Fitting a nanobody to a Klebsiella variicola DUF6950 family protein

The site on this DUF6950 family protein from Klebsiella variicola posed a mixed chemical problem. Its helices and loops put aromatic and aliphatic side chains beside charged groups and exposed backbone, so a binder had to cover greasy surface without leaving polar atoms unpaired. Nothing here was measured; all structures and outcomes were computed.

Target sequence: MNNIYKIAEDVLSKPFIQGENDCNILALRVLDEVAGTEWVKVAKYKTLKAGYKQLKSLGYTYTIDIIKEYADEVTHTIDGDIWVDNEDNHTLALVMSDRLVRVNSEHDGFTLSHKNNKGTYYRIRK

Starting nanobody: DVQLQESGGGLVQAGGSLRLSCAASGSISRLLLMGWWRQAPGKEREFVARINRTNSRGLADSVKGRFTISIDSAENTLALQMNRLKPEDTAVYYCFALKRRAYWGQGTQVTVSS

Predicted structure:
Amino acid sequence: MNNIYKIAEDVLSKPFIQGENDCNILALRVLDEVAGTEWVKVAKYKTLKAGYKQLKSLGYTYTIDIIKEYADEVTHTIDGDIWVDNEDNHTLALVMSDRLVRVNSEHDGFTLSHKNNKGTYYRIRK
Amino acid sequence: DVQLQESGGGLVQAGGSLRLSCAASGSISRLLLMGWWRQAPGKEREFVARINRTNSRGLADSVKGRFTISIDSAENTLALQMNRLKPEDTAVYYCFALKRRAYWGQGTQVTVSS
Repeated sequence: MNNIYKIAEDVLSKPFIQGENDCNILALRVLDEVAGTEWVKVAKYKTLKAGYKQLKSLGYTYTIDIIKEYADEVTHTIDGDIWVDNEDNHTLALVMSDRLVRVNSEHDGFTLSHKNNKGTYYRIRK
Repeated sequence: DVQLQESGGGLVQAGGSLRLSCAASGSISRLLLMGWWRQAPGKEREFVARINRTNSRGLADSVKGRFTISIDSAENTLALQMNRLKPEDTAVYYCFALKRRAYWGQGTQVTVSS
């Protein structure tokens, strides 16, 4: 458990920084932890625009498209599940303690928010 | 180091089929994905198909229903079955592998005549 909680704690303690502490990096850190991949090492960008270009060069549109290759859609969540906004698939969050770890409205950090039905939840397979 | 060797390209008439193969060797444990990209004259290289080690597949919209990607994990051989080929499929097809960086084959020419 442990390591997902540590990821959430780390992300919440730091400012939002494109390519270092953003929702794509959060999701990929969780993916790497659960699935044993090294996607974070591939995700080397300094701006979100560069990150989106990198996704396109690999045949993906959104980071959630990578996650979905390792995950199943779920309706009842547990810690470690990934939420994606149905209206903006670039917006991702981590489920932790029945809340969402997600970028705050100012886009200068992360916050805890309530879970909702405005997105879809995915569970990464071990 | 990852080495990729393509084969199976050639000339085919529209509506025909081709099967491309790519043999992967070298440091190929824990690849994140393998796939096929293509480059037509005067165009940028574009995604065609990918497969990851969980056997999850993605295909470009332009080839869905016509192309199939598969992998023989015992021989580390990637295949692209191309059916109902169209002249717009004419391109150099590159095998691709992703680990910590991208690795590319030298490419194989596919030419679809009308």

Numbering runs sequentially along each chain and follows no antibody scheme. Every swap was made in the nanobody, on the best design so far, called the baseline.

1. My guess from the modelling was that R30I/L98V weakened binding. In CDR3, Leu98 had reached the target's Trp39, Val42 and Leu58, whereas the shorter valine reached only Val42. In CDR1, Ile30 lost arginine's hydrogen bond to the backbone of target Gly36, and the binder's Leu33 also lost its packing. Either swap could have been responsible, and neither was kept.

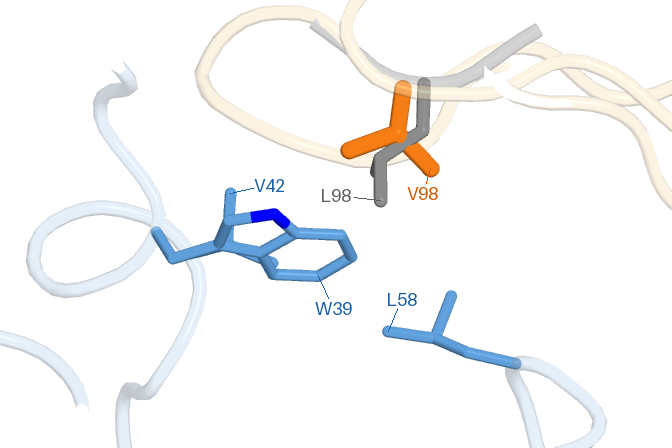
L98V beside target Trp39, Val42 and Leu58, with the old side chain gray, the new one orange and target residues blue. In every panel, a dashed line is a polar contact in that particular model; only those that persist from model to model count as bonds in the text.

2. The T54I/S56V mutant was predicted to gain affinity. In CDR2, Ile54 gave up threonine's hydrogen bond to the backbone of target Glu69 but stayed against neighbouring Tyr70, while Val56 lay against Glu69 as serine had. Better nonpolar coverage probably outweighed the lost bond. This became the baseline.

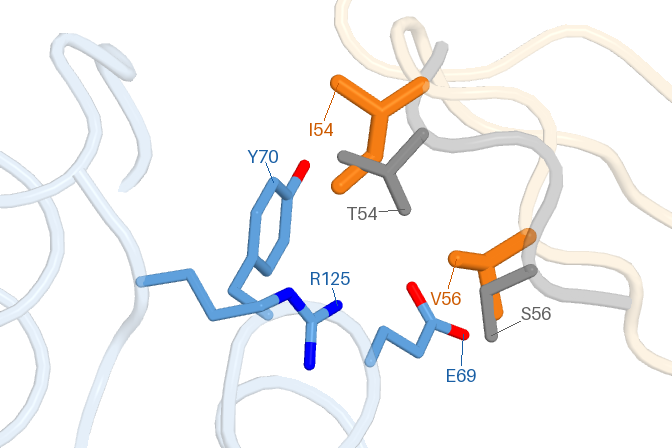
T54I/S56V with target Glu69, Tyr70 and Arg125.

3. The L32Y/N52F/F96Y/R100E mutant was expected to bind far less tightly than the baseline. It could not be placed reliably, so its contacts were unknown. Leu32 in CDR1 had rested on the target's Trp39 and Val42, and Asn52 in CDR2 had hydrogen-bonded to target Glu69. Bulky rings may have spoiled both arrangements.

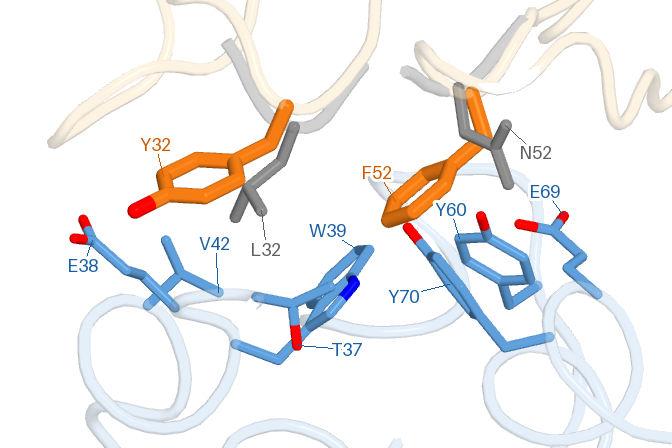
L32Y/N52F laid onto the earlier pose, near target Trp39, Val42 and Glu69.

4. In terms of predicted binding, K99D/A102L was an improvement. In CDR3, Asp99 only grazed target Val42, as lysine had, while Leu102 brushed target Leu58 where alanine had made no lasting contact. The binder's Leu33 and Phe47 also met Leu58, although its Trp37 drew away and its Arg30 and Arg53 lost their hydrogen bonds to target Gly36. Fuller burial of Leu58 may explain the gain. Both swaps were carried forward.

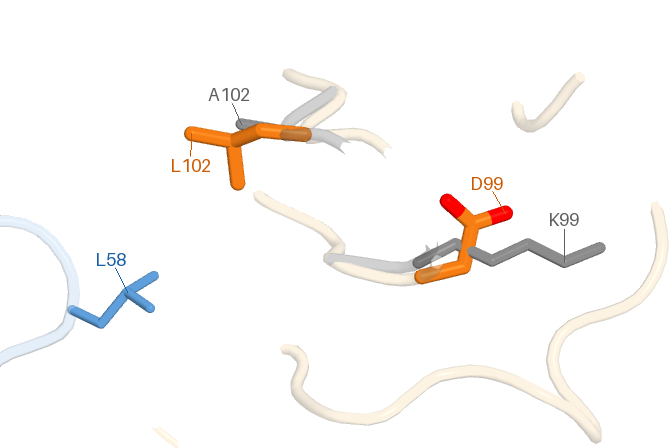
K99D/A102L with target Leu58.

5. My reading of the prediction was that I54L/F96Y weakened binding. Leu54 still lay against target Tyr70, but Tyr96 in CDR3 only skimmed target Leu58, where phenylalanine had packed. The added hydroxyl may have suited that greasy spot poorly, or the altered branching at 54 may have mattered. The baseline stood.

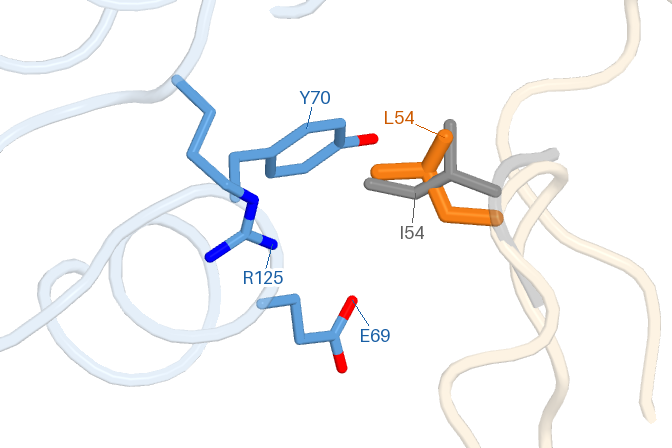
I54L with target Glu69, Tyr70 and Arg125.

6. The L33F/R50K/R53G/F96Y mutant was predicted to lose a great deal of affinity. No dependable pose emerged. In the baseline, Arg50 of CDR2 hydrogen-bonded to the target backbone at Leu58 and Gly59, bonded to and lay against Tyr60, and formed a salt bridge with Glu69. Lysine keeps the charge but lacks the flat guanidinium and its spread of donors. Phe33 may also have crowded the space between the target's Trp39, Leu58 and Tyr60.

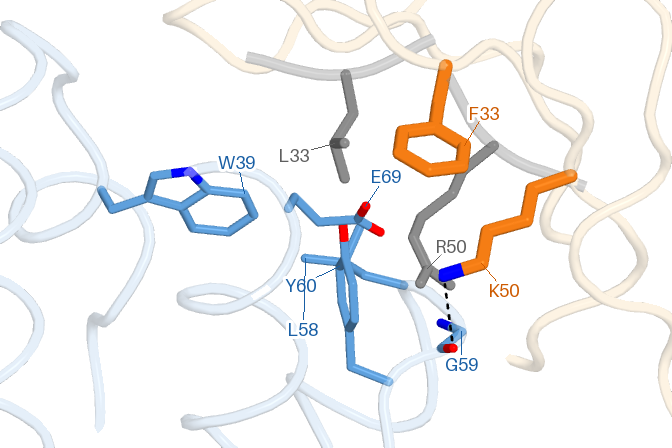
R50K/L33F with target Trp39, Leu58, Gly59, Tyr60 and Glu69.

7. The R50E/D99S mutant was expected to bind much more weakly than the baseline. Its placement was uncertain. Since Asp99 had hardly touched the target, I suspected the charge reversal at 50, which would remove arginine's donors and set a carboxylate facing target Glu69.

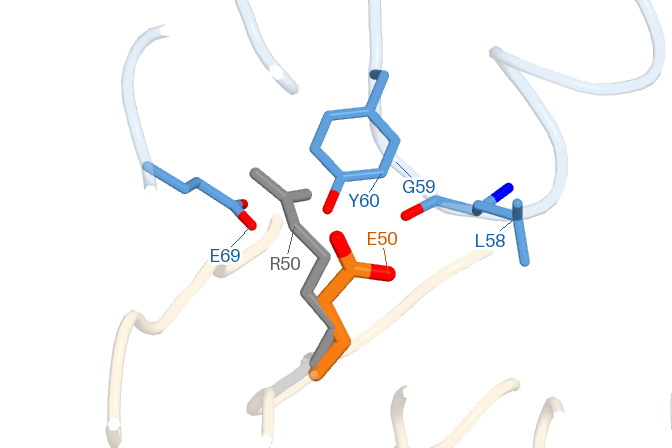
R50E laid onto the earlier pose, near target Gly59, Tyr60 and Glu69.

8. For computed binding, R50L/N52Q/L98F/L102Q was a large step backward. There was no trustworthy complex to inspect. Leucine could not have supplied Arg50's polar bonds, and the longer Gln52 might have missed target Glu69, but the CDR3 swaps beside target Leu58 could also have contributed.

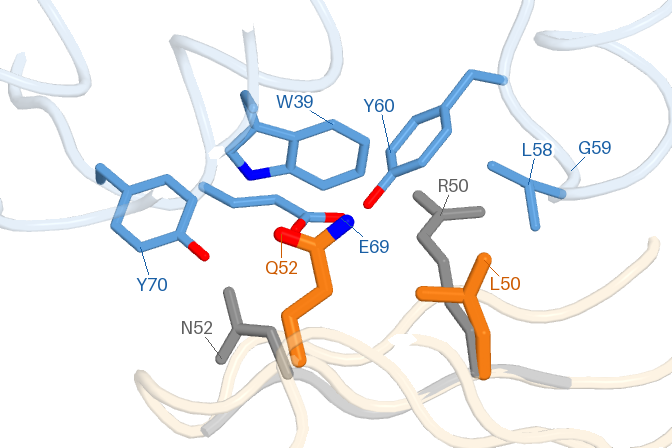
R50L/N52Q laid onto the earlier pose, near target Tyr60, Glu69 and Tyr70.

9. My guess from the model was that I54V/R100I left binding about unchanged. Val54 kept the contact with target Tyr70. In CDR3, Arg100 had formed a salt bridge with target Glu38 while lying against the like-charged Lys41; isoleucine kept the packing and shed both attraction and repulsion. The binder's Arg53 picked up Glu38, so the effects may have cancelled. Neither swap was kept.

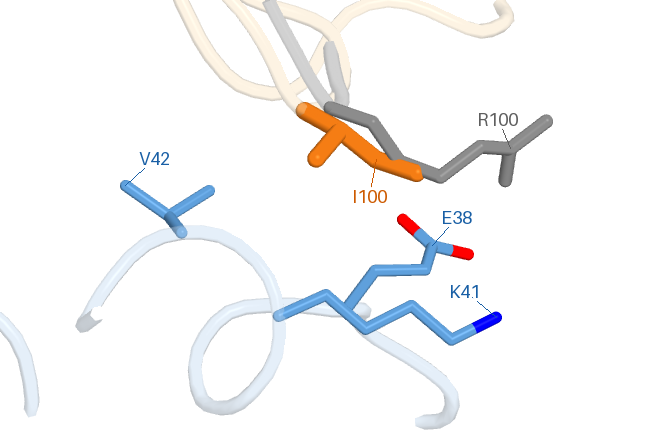
R100I with target Glu38, Lys41 and Val42.

10. The I28V/L31F/R53I/R57P mutant was predicted to gain affinity. In CDR2, position 53 traded a glancing contact with target Gly36 for one with Tyr70, and the other swapped positions made no lasting contact before or after. The contacts did not explain the gain, though a change in loop shape or stiffness was conceivable. All four swaps entered the baseline.

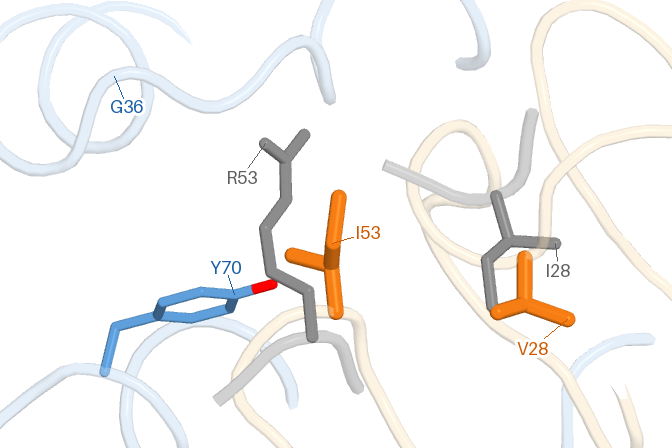
R53I/I28V with target Gly36 and Tyr70.

11. The L33P/N52Q/I53Y/L98F mutant was expected to bind far less tightly than the new baseline. It found no convincing pose. Leu33 had covered the target's Leu58 and Tyr60, and proline would shorten that reach and constrain the backbone. With Asn52 and Leu98 also disturbed, no single cause could be assigned.

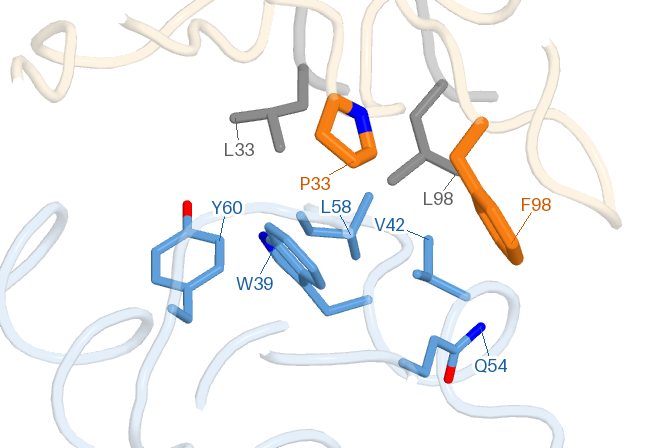
L98F/L33P with target Trp39, Val42, Leu58 and Tyr60.

12. In terms of modelled binding, L33F/R50M/I54W/F96L was a major setback. The new contacts could not be read reliably. Methionine resembles arginine's flexible stem but offers no charge or donors for the target's Gly59, Tyr60 and Glu69. The larger side chains at 33 and 54 may have compounded the loss.

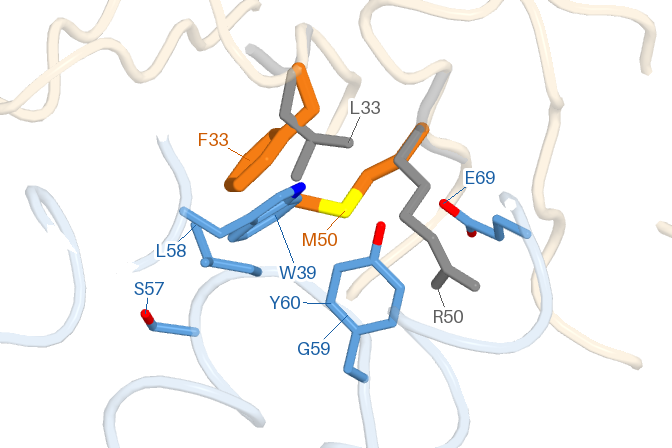
R50M/L33F laid onto the earlier pose, near target Leu58, Gly59, Tyr60 and Glu69.

13. I took the prediction to mean that L98F/D99R weakened binding. Phe98 held the target's Val42 and Leu58 but lost Trp39, while Arg99 remained at the margin. The binder's Leu32 slipped off Val42, and its framework Trp37 lost the hydrogen bond to the backbone of target Ser57. Despite some new packing elsewhere, the ring seemed to unsettle its neighbours, though the charge reversal could also have counted.

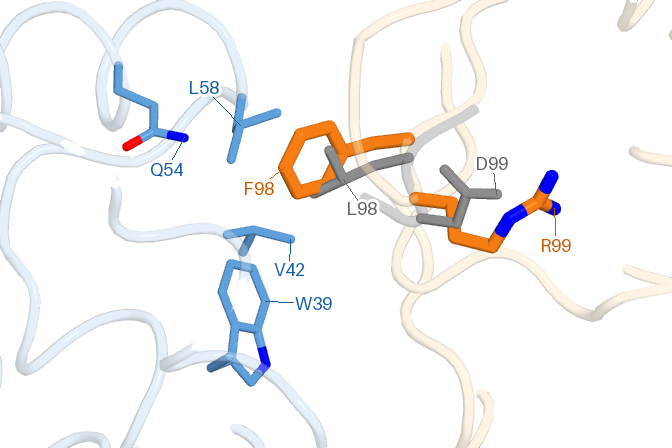
L98F/D99R with target Trp39, Val42, Gln54 and Leu58.

14. The L32F/N52T/I53N/D99E mutant was computed to lose affinity heavily. Its pose was unresolved. Phenylalanine may have been too bulky for Leu32's place on the target's Trp39 and Val42, and threonine too short to replace Asn52's bond to target Glu69.

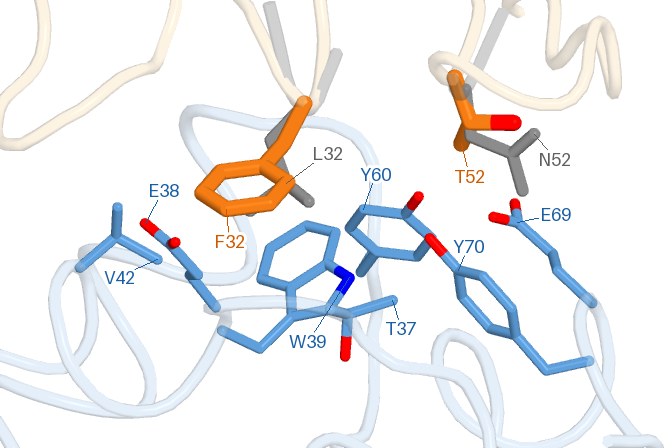
L32F/N52T with target Trp39, Val42 and Glu69.

15. The L32V/R50Y/V56I/F96H mutant was expected to hold the target far more weakly than the baseline. No reliable arrangement was found. Tyr50 could not have formed the salt bridge with target Glu69, and Val32 would have had less reach toward the target's Trp39 and Val42; either might account for the drop.

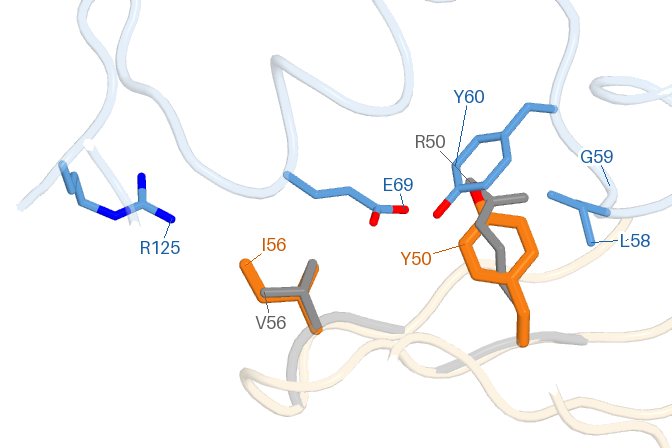
R50Y/V56I laid onto the earlier pose, near target Tyr60, Glu69 and Arg125.

16. For predicted binding, S29D/P57R/D99R/L102S was a large step backward. Leu102 had by now settled against target Leu58, and the small, polar serine lost that contact. The other swapped positions touched little or nothing. Because the binder's Trp37 and Phe96 gained packing on Leu58, the contacts only partly explained so large a fall.

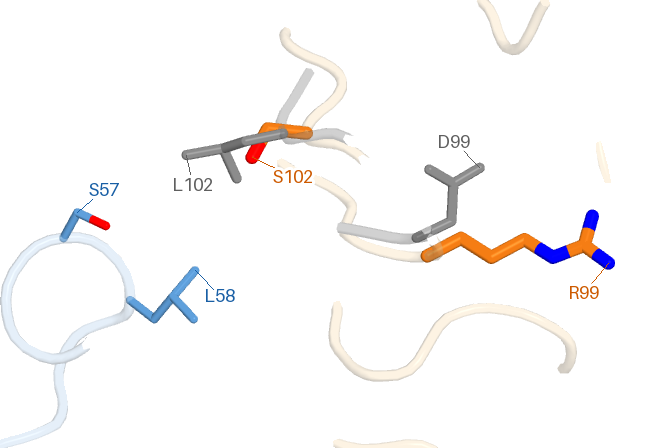
L102S/D99R with target Ser57 and Leu58.

17. My guess from the calculation was that L32A/I54L weakened binding severely. Ala32 merely brushed the target's Trp39 and Tyr70, where leucine had packed against Trp39 and Val42. Leu54 stayed on Tyr70, while the binder's Leu102 left target Leu58. Since I54L had accompanied a milder loss in mutant 5, the truncation at 32 seemed the likelier cause.

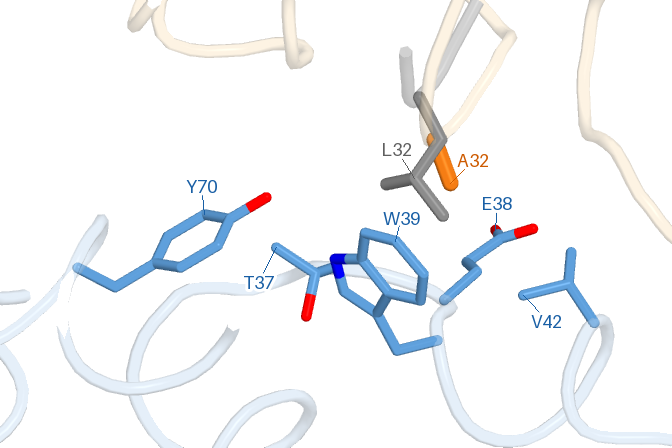
L32A with target Trp39, Val42 and Tyr70.

18. The L32I/I54L mutant was predicted to lose much of its affinity. Ile32 kept target Trp39 but missed Val42, and Leu54 again stayed on target Tyr70. These isomers are equal in size, so branching apparently mattered, probably most at 32, although neither swap was tested alone.

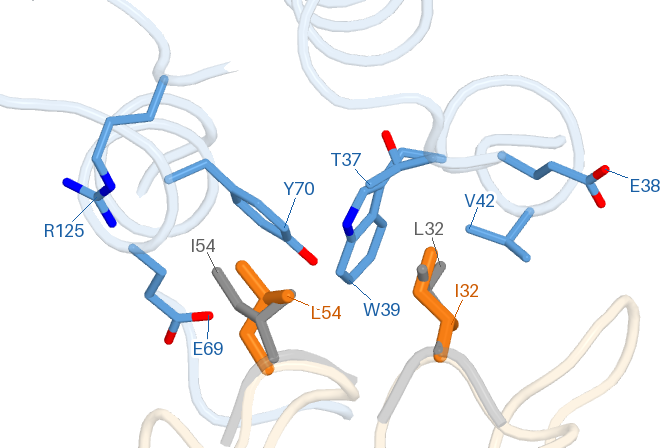
L32I/I54L with target Trp39, Val42, Glu69 and Tyr70.

The best design was mutant 10, carrying I28V/L31F/R53I/T54I/S56V/R57P/K99D/A102L. It was predicted to bind far better than the starting nanobody, and its interface was modelled with confidence.

Final sequence: DVQLQESGGGLVQAGGSLRLSCAASGSVSRFLLMGWWRQAPGKEREFVARINIINVPGLADSVKGRFTISIDSAENTLALQMNRLKPEDTAVYYCFALDRRLYWGQGTQVTVSS

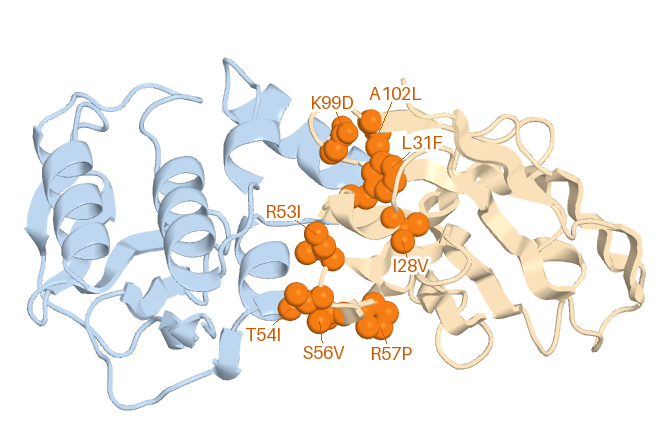
The final complex, with the target pale blue, the binder pale orange and side chains changed from the start as orange spheres.

The predictions favor a polar anchor flanked by well-fitted aliphatic side chains. The anchor is the binder's Arg50, engaging the target's Gly59 backbone, Tyr60 and Glu69, with Asn52 of the binder also bonding to Glu69. Every mutant that replaced either fared far worse, though always alongside other swaps. Leucines are favored at binder positions 32, 33, 98 and 102, where together they cover the target's Trp39, Val42, Leu58 and Tyr60. Framework Trp37 and Phe47, never varied, meet the target's Ser57 and Gly59.

At the edge, the predictions favor branched nonpolar residues: isoleucine, or perhaps valine, at 54 against target Tyr70, and valine at 56 against target Glu69. Binder positions 53 and 100 appear more forgiving. The changes to avoid, judged from combined swaps, are replacing the anchor, enlarging, trimming or rebranching the leucines, exchanging Phe96, and putting arginine at 99.